Target, uracil-DNA glycosylase: MTTCKWFAVCPMRRYYEQGKLDQKWIENYCKGDNQNCQRYQMEENGEPHPDYMLPDGSLDESLKKNI

Starting nanobody (VHH): QVQLVESGGGLVQPGGSLRLSCAASGFTLDFDGGVYMGWFRQAPGQGLEAVAAISDSGGSTYYADSVKGRFTISRDNSKNTLYLQMNSLRAEDTAVYYCAAFILDLDDDYGRRHYWGQGTLVTVSS

A model of the two together, with the target as the first chain:
């Protein structure tokens, strides 16, 4: 599977690099089945979605952080 | 109003170099604001391809495999400007190059998460 075209600018990559996100999300979606990623689907449809929404569409509010 | 303006495109021979610039206005590039900036390109008849991206802190970079070792992304916060140094250019690098800024860690759904420039054409040809 190819890497998702949005991976370079996706919050999932940032959270993973910060140690806040399990590698399974990157492997299964961002570098795997990216067409089934809810974030990808919503981005392609122009639908807003929060940065802390995981690829399966669930919200992990522990990822929210004040800047 | 937020604007991104690309410059530096043009015609160049294979093996040559170009430096693209992206001047940002209407917001300040923010080290802790959760902003990625990046370069995307679209060749005629092709889909959009991510080329390179850099985090707001500069500590994280991304390069597409097709450009690794040849292209370097950088930024100058004092000038609110993003750069792409392109070396060892090839015909397949021919495309319109777009600068983009992506706002991360937003708490609400305003509908706009990212901003795009108008594009600058890079043609690599003998």
């Amino acid at each position: 599977m190819t890497t998702c075209k949005w991976f370079a600018v996706c919050p999932m990559r940032r959270y993973y690099e910060q140690g806040k996100l399990d590698q399974k999300w990157i492997e299964n979606y961002c570098k795997g089945d990216n067409q089934n990623c809810q974030r990808y689907q919503m981005e392609e449809n122009g639908e807003p979605h929060p940065d802390y929404m995981l690829p399966d569409g669930s919200l992990d509010e522990s990822l929210k952080k004040n800047i | 109003q937020v604007q991104l303006v690309e410059s530096g495109g043009g015609l160049v021979q294979p093996g040559g170099s170009l430096r693209l610039s992206c001047a940002a206005s209407g917001f300040t590039l923010d080290f802790d604001g959760g902003v990625y900036m990046g370069w995307f390109r679209q060749a005629p008849g092709q889909g959009l391809e991510a080329v390179a991206a850099i985090s707001d802190s500069g500590g994280s970079t991304y390069y597409a495999d097709s450009v690794k070792g040849r292209f370097t992304i950088s930024r100058d916060n004092s000038k609110n400007t993003l750069y792409l140094q392109m070396n060892s250019l090839r015909a397949e690098d021919t495309a319109v190059y777009y600068c983009a800024a992506f706002i991360l860690d937003l708490d609400d759904d305003y509908g706009r998460r990212h901003y795009w420039g108008q594009g600058t054409l890079v043609t690599v040809s003998s």

The modelled site spans three stretches of the target. One runs from K5 through the largely hydrophobic W6, F7, A8, V9 and C10 into a helix bearing P11, R13, R14 and E17. Another includes helical E43 and the loop of P48, H49, P50, D51 and Y52, and the third is the C-terminal end, with K64 and I67.

All structures and binding effects here are computational predictions, with no experimental measurements behind them. Numbering is sequential along each chain rather than by an antibody scheme. Each trial modifies the best nanobody so far, called the parent.

## Trial 1: G111M

G111 sits in CDR3, and its contacts are unknown because the starting nanobody cannot be placed reliably on the target. Methionine is predicted to improve binding, and it is carried forward. M111 lies against target P48, H49 and P50. Replacing glycine may help by supplying a side chain, by restraining a flexible loop, or both.

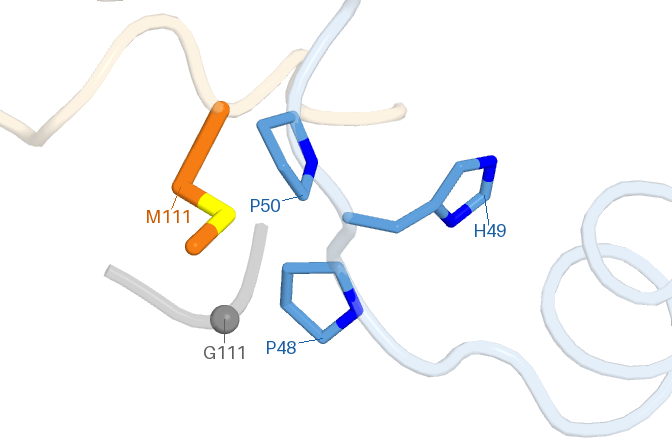
G111M beside target P48, H49 and P50, with the old binder laid onto the new pose (old side chain gray, new one orange, target residues blue). Dashes in these pictures mark polar contacts in a single prediction; only those that persist from model to model count as bonds in the text.

## Trial 2: F102L and Y110G

In CDR3, F102 rests on target W6 and V9, while Y110 contacts Y52, K64 and I67 and forms a backbone-to-backbone hydrogen bond with D51. The pair gives a large predicted loss, leaving no reliable placement. Removing aromatic rings from separate patches probably costs too much contact, though the blame cannot be divided here.

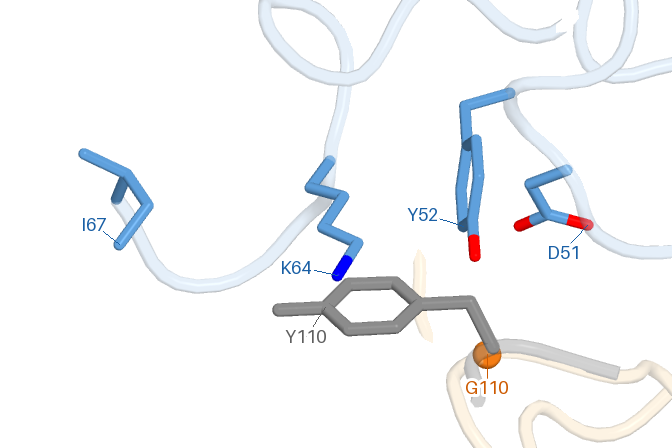
Y110G with target D51, Y52, K64 and I67.

## Trial 3: V35I and S55I

V35 in CDR1 has no consistent contact with the target, and S55 in CDR2 only grazes R13. This variant scores far above the parent, and both substitutions are kept alongside M111. I55 now lies against target R13 and R14, plausibly using the hydrocarbon portions of those arginines, while I35 still has no steady partner. The contacts point to I55, but neither substitution is tested alone.

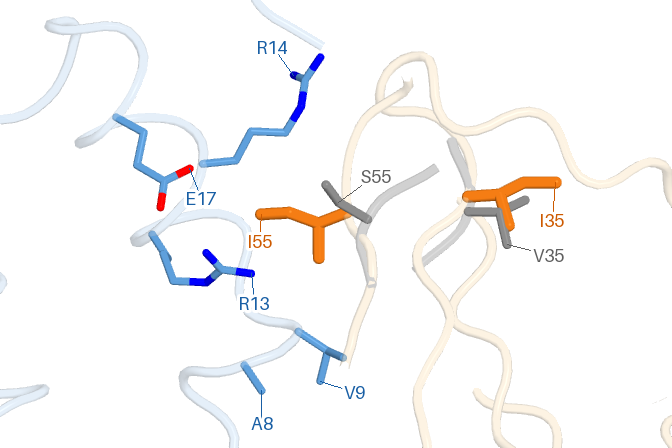
S55I and V35I with target A8, V9, R13, R14 and E17.

## Trial 4: Y110G

Glycine, now on its own, removes the CDR3 ring that meets target Y52, K64 and I67. It is predicted to impair binding. G110 merely brushes target H49, P50 and D51, and the backbone bond to D51 disappears. Binder D109 also loses Y52, and binder L104 loses D51, suggesting that the tyrosine helps hold its neighbors in place.

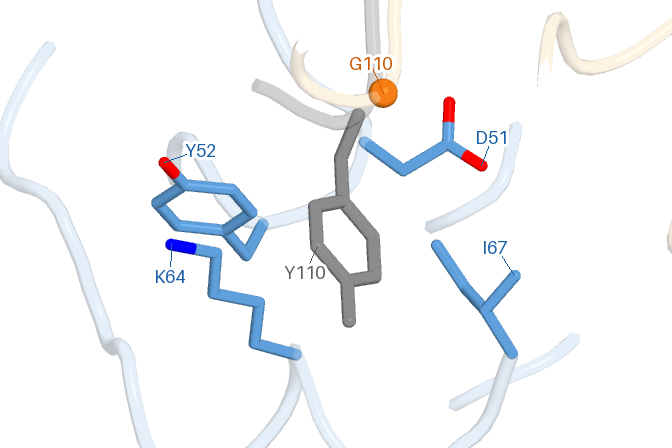
Y110G alongside target D51, Y52, K64 and I67.

## Trial 5: F102A

Alanine trims the CDR3 side chain covering target W6 and V9 to a methyl group. The predicted loss is large. A102 hardly reaches V9, and new contacts from binder R112 to the target's H49 backbone and from binder H114 to W6 do not compensate. The hydrophobic patch is probably left underfilled.

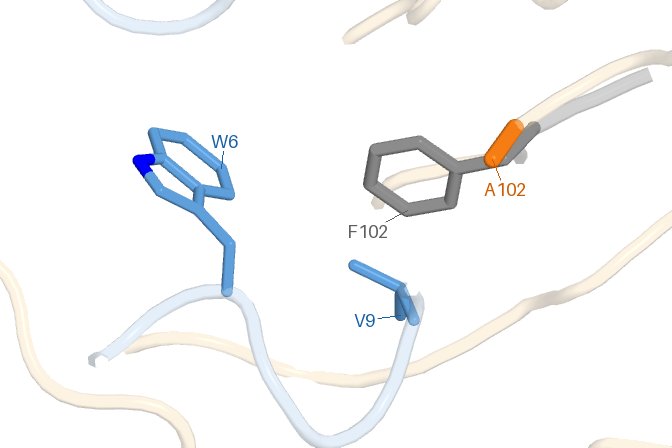
F102A with target W6 and V9.

## Trial 6: L106H and Y110D

Within CDR3, L106 skims target I67, and Y110 engages D51, Y52, K64 and I67. Together the substitutions score far below the parent. H106 finds no lasting contact, while D110 keeps Y52 and K64 but loses I67 and the backbone bond. A short carboxylate is likely a poor stand-in for a ring near acidic D51, although H106 may contribute.

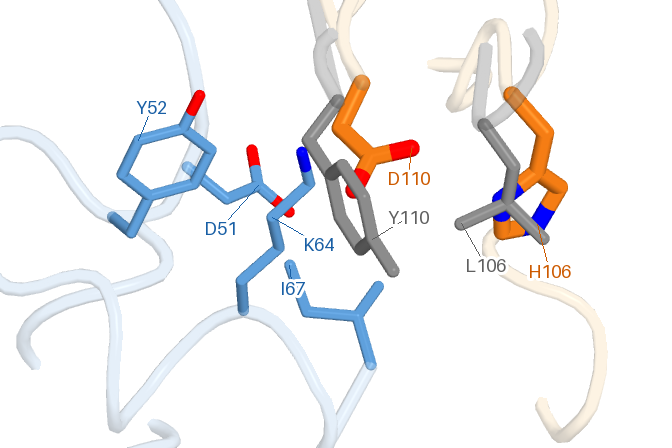
Y110D and L106H with target D51, Y52, K64 and I67.

## Trial 7: R112D

R112 in CDR3 forms a salt bridge with target D51, and aspartate reverses its charge. This is predicted to impair binding severely. No dependable bound arrangement remains, plausibly because attraction to D51 has become repulsion.

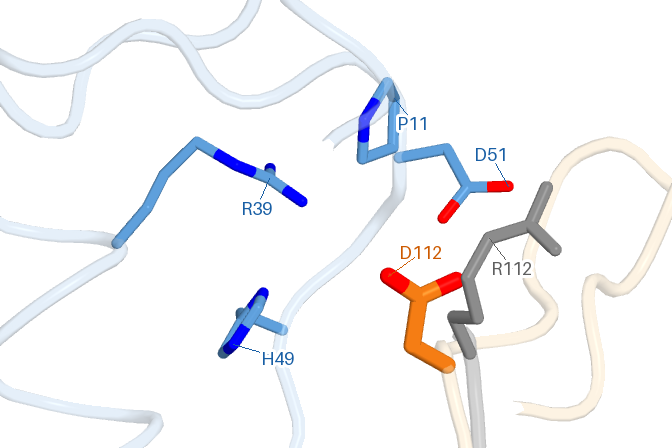
R112D among target P11, R39, H49 and D51.

## Trial 8: F102P and Y110R

These CDR3 substitutions replace the ring on target W6 and V9 and the ring on Y52, K64 and I67. A large predicted loss follows. P102 has no stable contact, and R110 touches the target only lightly, without the D51 backbone bond. Despite some new contacts elsewhere, binder F40 loses W6, and binder I55 and S60 lose R13. Proline may distort the loop, but its effect is not isolated.

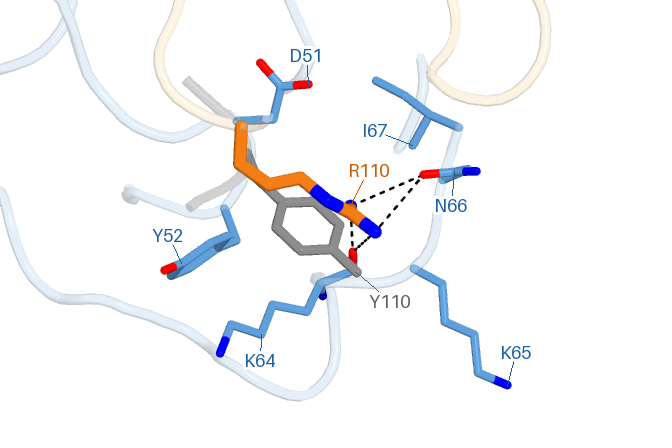
Y110R with target D51, Y52 and K64 through I67.

## Trial 9: Y36K

Y36 in CDR1 lies across target V9, P11 and R14. With lysine there, the design falls far below the parent. K36 keeps V9 and hydrogen-bonds to its backbone, but gives up P11 and R14. Binder A53 also loses A8, and binder I55 loses both arginines. A flexible cation probably suits this partly hydrophobic, partly positive surface less well than a broad ring.

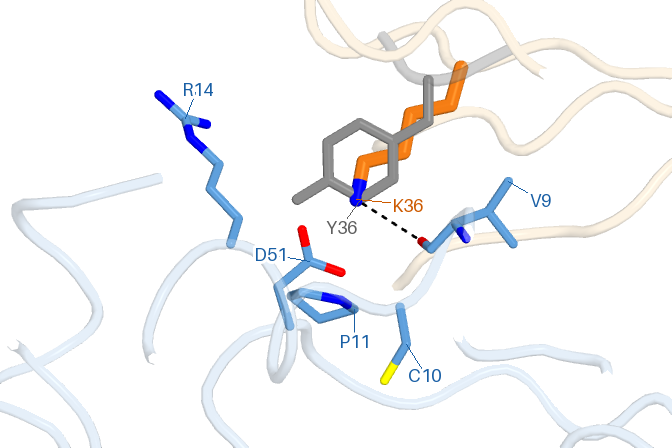
Y36K near target V9, C10, P11, R14 and D51.

## Trial 10: L106K

L106 in CDR3 makes only glancing contact with target I67. Lysine leaves predicted binding essentially unchanged, so the parent stays. K106 touches I67 just as lightly, suggesting a peripheral position with room for a charge.

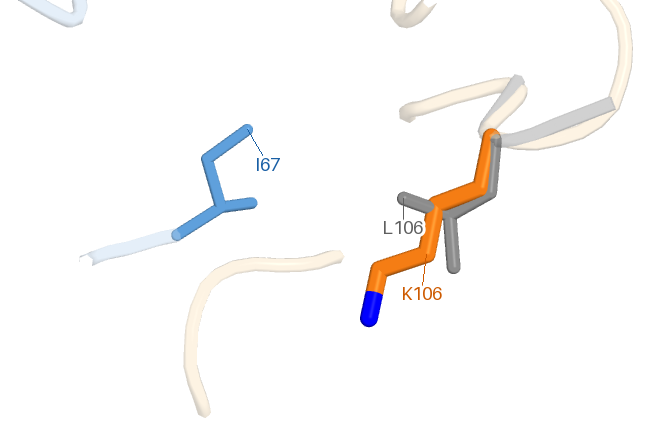
L106K beside target I67.

## Trial 11: G33Q and L106F

G33 in CDR1 grazes target R14 and I67, and L106 in CDR3 grazes I67. The variant scores about level with the parent and is not adopted. Q33 has no persistent contact, and F106 still only skims I67. The added bulk apparently finds little to engage.

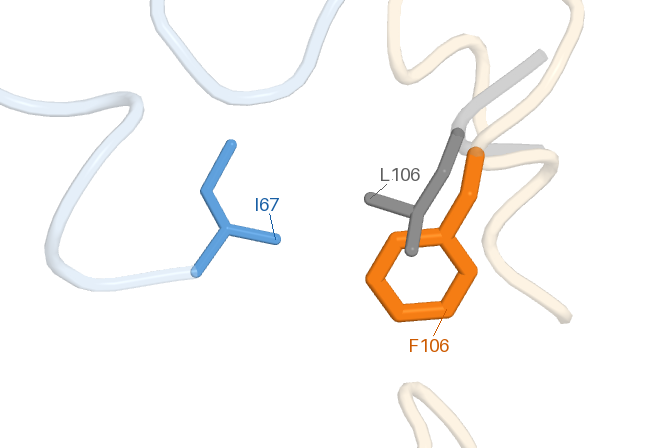
L106F beside target I67.

## Trial 12: F102I

Isoleucine puts a branched aliphatic side chain where the CDR3 phenylalanine meets target W6 and V9. The result is a large predicted loss. I102 retains V9 but not W6. Elsewhere, binder Y110 loses Y52, and binder R112 bonds to the V9 backbone while approaching the like-charged target R39. Hydrophobicity alone seems insufficient here, and the ring's reach and flat shape probably matter.

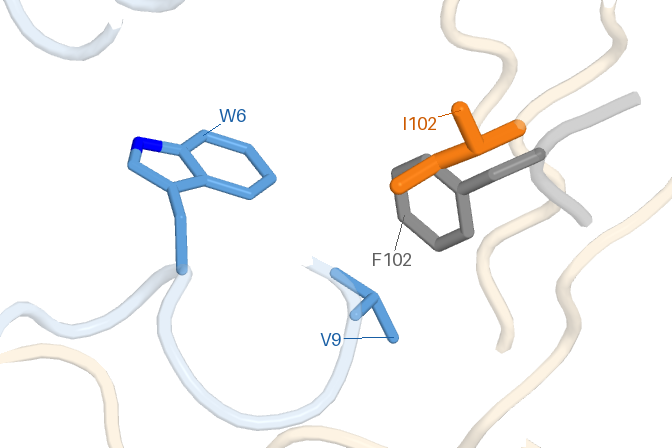
F102I with target W6 and V9.

## Trial 13: A53V

A53 in CDR2 sits against target A8, and valine enlarges it modestly. The design scores far below the parent. V53 reaches both A8 and V9, and binder Y110 gains a bond to the K64 backbone, but binder S60 loses its hydrogen bond to R13. Extra bulk in a tight spot may displace CDR2, so added contact need not mean a better fit.

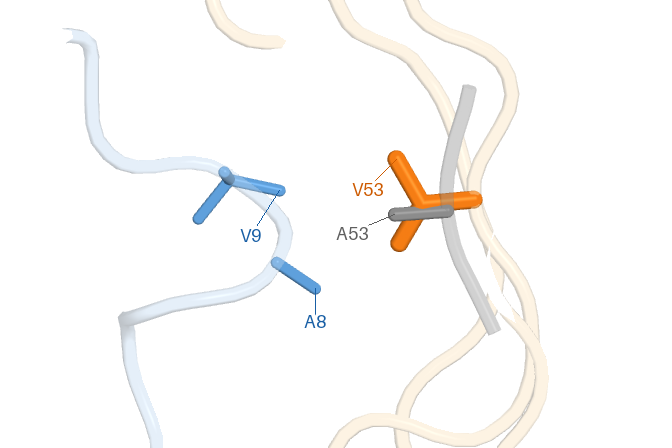
A53V with target A8 and V9.

## Trial 14: I55N and Y110R

I55 in CDR2 leans on target R13 and R14, while Y110 in CDR3 spans D51, Y52, K64 and I67. Changing both is predicted to impair binding greatly. Neither new residue holds a contact, and the nanobody shifts. Binder D105 gains a salt bridge to R14, but binder Y36 loses P11 and framework F40 loses V9. Weakening separate footholds together may let the whole interface slide.

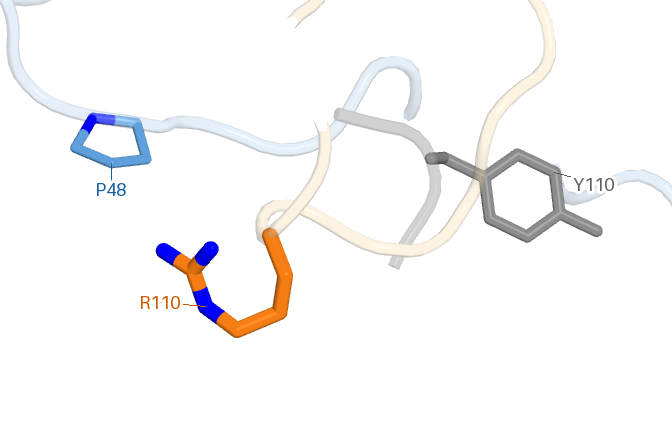
Y110R with target P48, the old binder laid onto the new pose.

## Trial 15: Y62P and Y110R

Y62 in CDR2 contacts target A8, and Y110 in CDR3 meets D51, Y52, K64 and I67. This combination scores below the parent. P62 touches A8 and R13. R110 preserves the D51 backbone bond and K64 contact and bonds to the backbones of target K64 and N66, but loses Y52 and I67. Those polar bonds may not replace the ring's packing, though the proline's share is unknown.

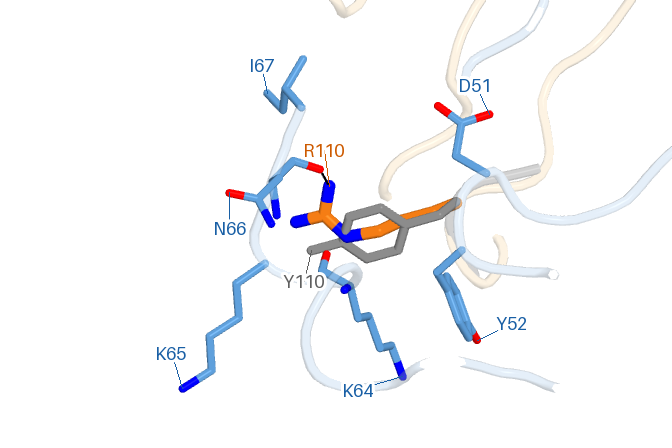
Y110R near target D51, Y52 and K64 through I67.

## Trial 16: Y36W and Y110R

Y36 in CDR1 covers target V9, P11 and R14, and Y110 in CDR3 links D51 and Y52 with the target's C-terminal end. The predicted loss from this pair is large. W36 keeps the tyrosine's partners and adds C10, whereas R110 only brushes H49, P50 and D51, and binder L104 loses D51. The contacts implicate position 110, leaving the effect of tryptophan alone unresolved.

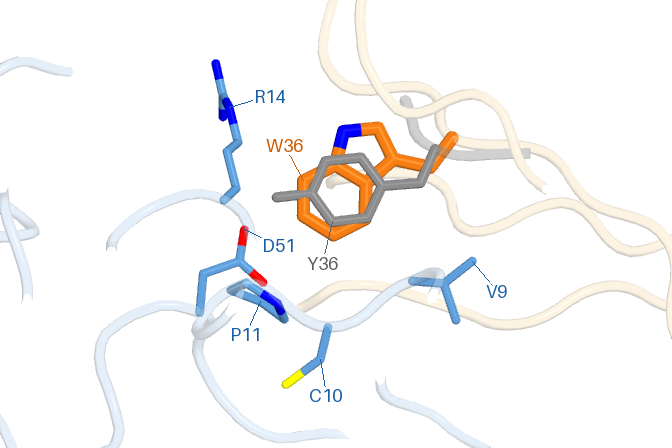
Y36W with target V9, C10, P11, R14 and D51.

## Trial 17: Y110Q

Glutamine replaces the CDR3 ring on target Y52, K64 and I67 with a neutral amide. It is predicted to impair binding. Q110 keeps the D51 backbone bond and K64 contact, and adds packing and a backbone hydrogen bond at target K65. However, it leaves Y52 and I67, which also lose packing from binder D109 and L104, respectively. The ring thus appears valuable even when the backbone bond survives.

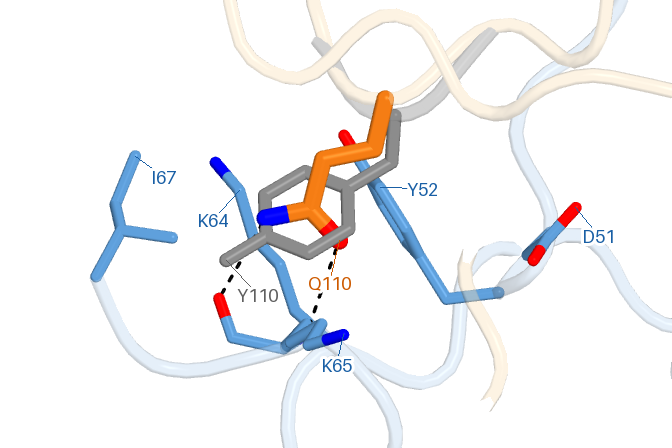
Y110Q with target D51, Y52, K64, K65 and I67.

## Trial 18: R113L

R113 in CDR3 rests against target P48. Leucine scores far below the parent, and the complex can no longer be modelled with confidence. The P48 contact alone does not explain so large an effect. Arginine's charge or its influence on loop shape may be involved.

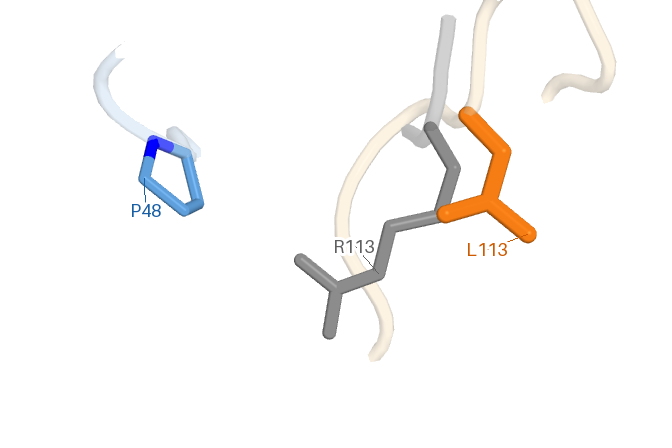
R113L beside target P48.

## Trial 19: M111D

M111 in CDR3 lies along target P48, H49 and P50. Aspartate makes little difference to predicted binding, and methionine is retained. D111 touches only P48. Binder L104 loses D51 and D109 loses Y52, while binder Y62 and H114 gain target F7 and W6. These changes may offset each other, or the earlier gain may owe more to replacing glycine than to methionine itself.

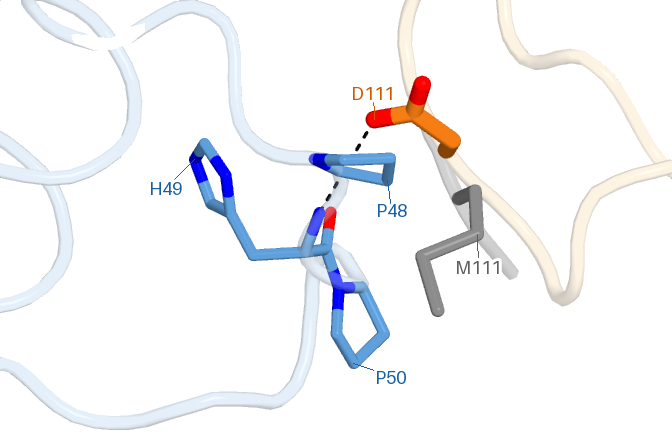
M111D with target P48, H49 and P50.

## The best design

The best design is the one from trial 3, carrying V35I, S55I and G111M. It is predicted to bind far better than the start, with moderate confidence in the modelled interface.

Final sequence: QVQLVESGGGLVQPGGSLRLSCAASGFTLDFDGGIYMGWFRQAPGQGLEAVAAIIDSGGSTYYADSVKGRFTISRDNSKNTLYLQMNSLRAEDTAVYYCAAFILDLDDDYMRRHYWGQGTLVTVSS

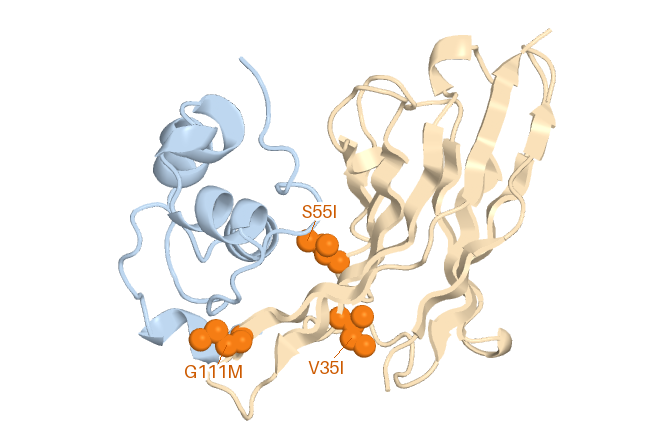
The final complex, with the target pale blue, the binder pale orange and side chains that differ from the start as orange spheres.

## What the predictions favor

On the target's N-terminal patch, the predictions favor aromatic binder residues: F102 against W6 and V9, and Y36 across V9, P11 and R14. Framework F40 and W116 add contact with W6. In CDR2, small A53 is preferred opposite target A8, and hydrophobic I55 appears to suit R13 and R14. Binder S60 hydrogen-bonds to R13 and E17, while binder D56 sits near like-charged E17, a possible liability that remains untested.

Along target P48 to Y52 and the C-terminal end, the favored CDR3 has tyrosine at 110 and arginines at 112, for the D51 salt bridge, and 113. Binder L104 supports it against D51 and I67, as does binder D109, with a hydrogen bond to Y52 and a salt bridge to K64. Position 111 accepts methionine or aspartate, and 106 tolerates quite different side chains.

The predictions argue against removing the rings at binder positions 36, 102 or 110, enlarging 53, reversing the charge at 112, or putting leucine at 113. In these trials, new hydrogen bonds never make up for lost aromatic packing.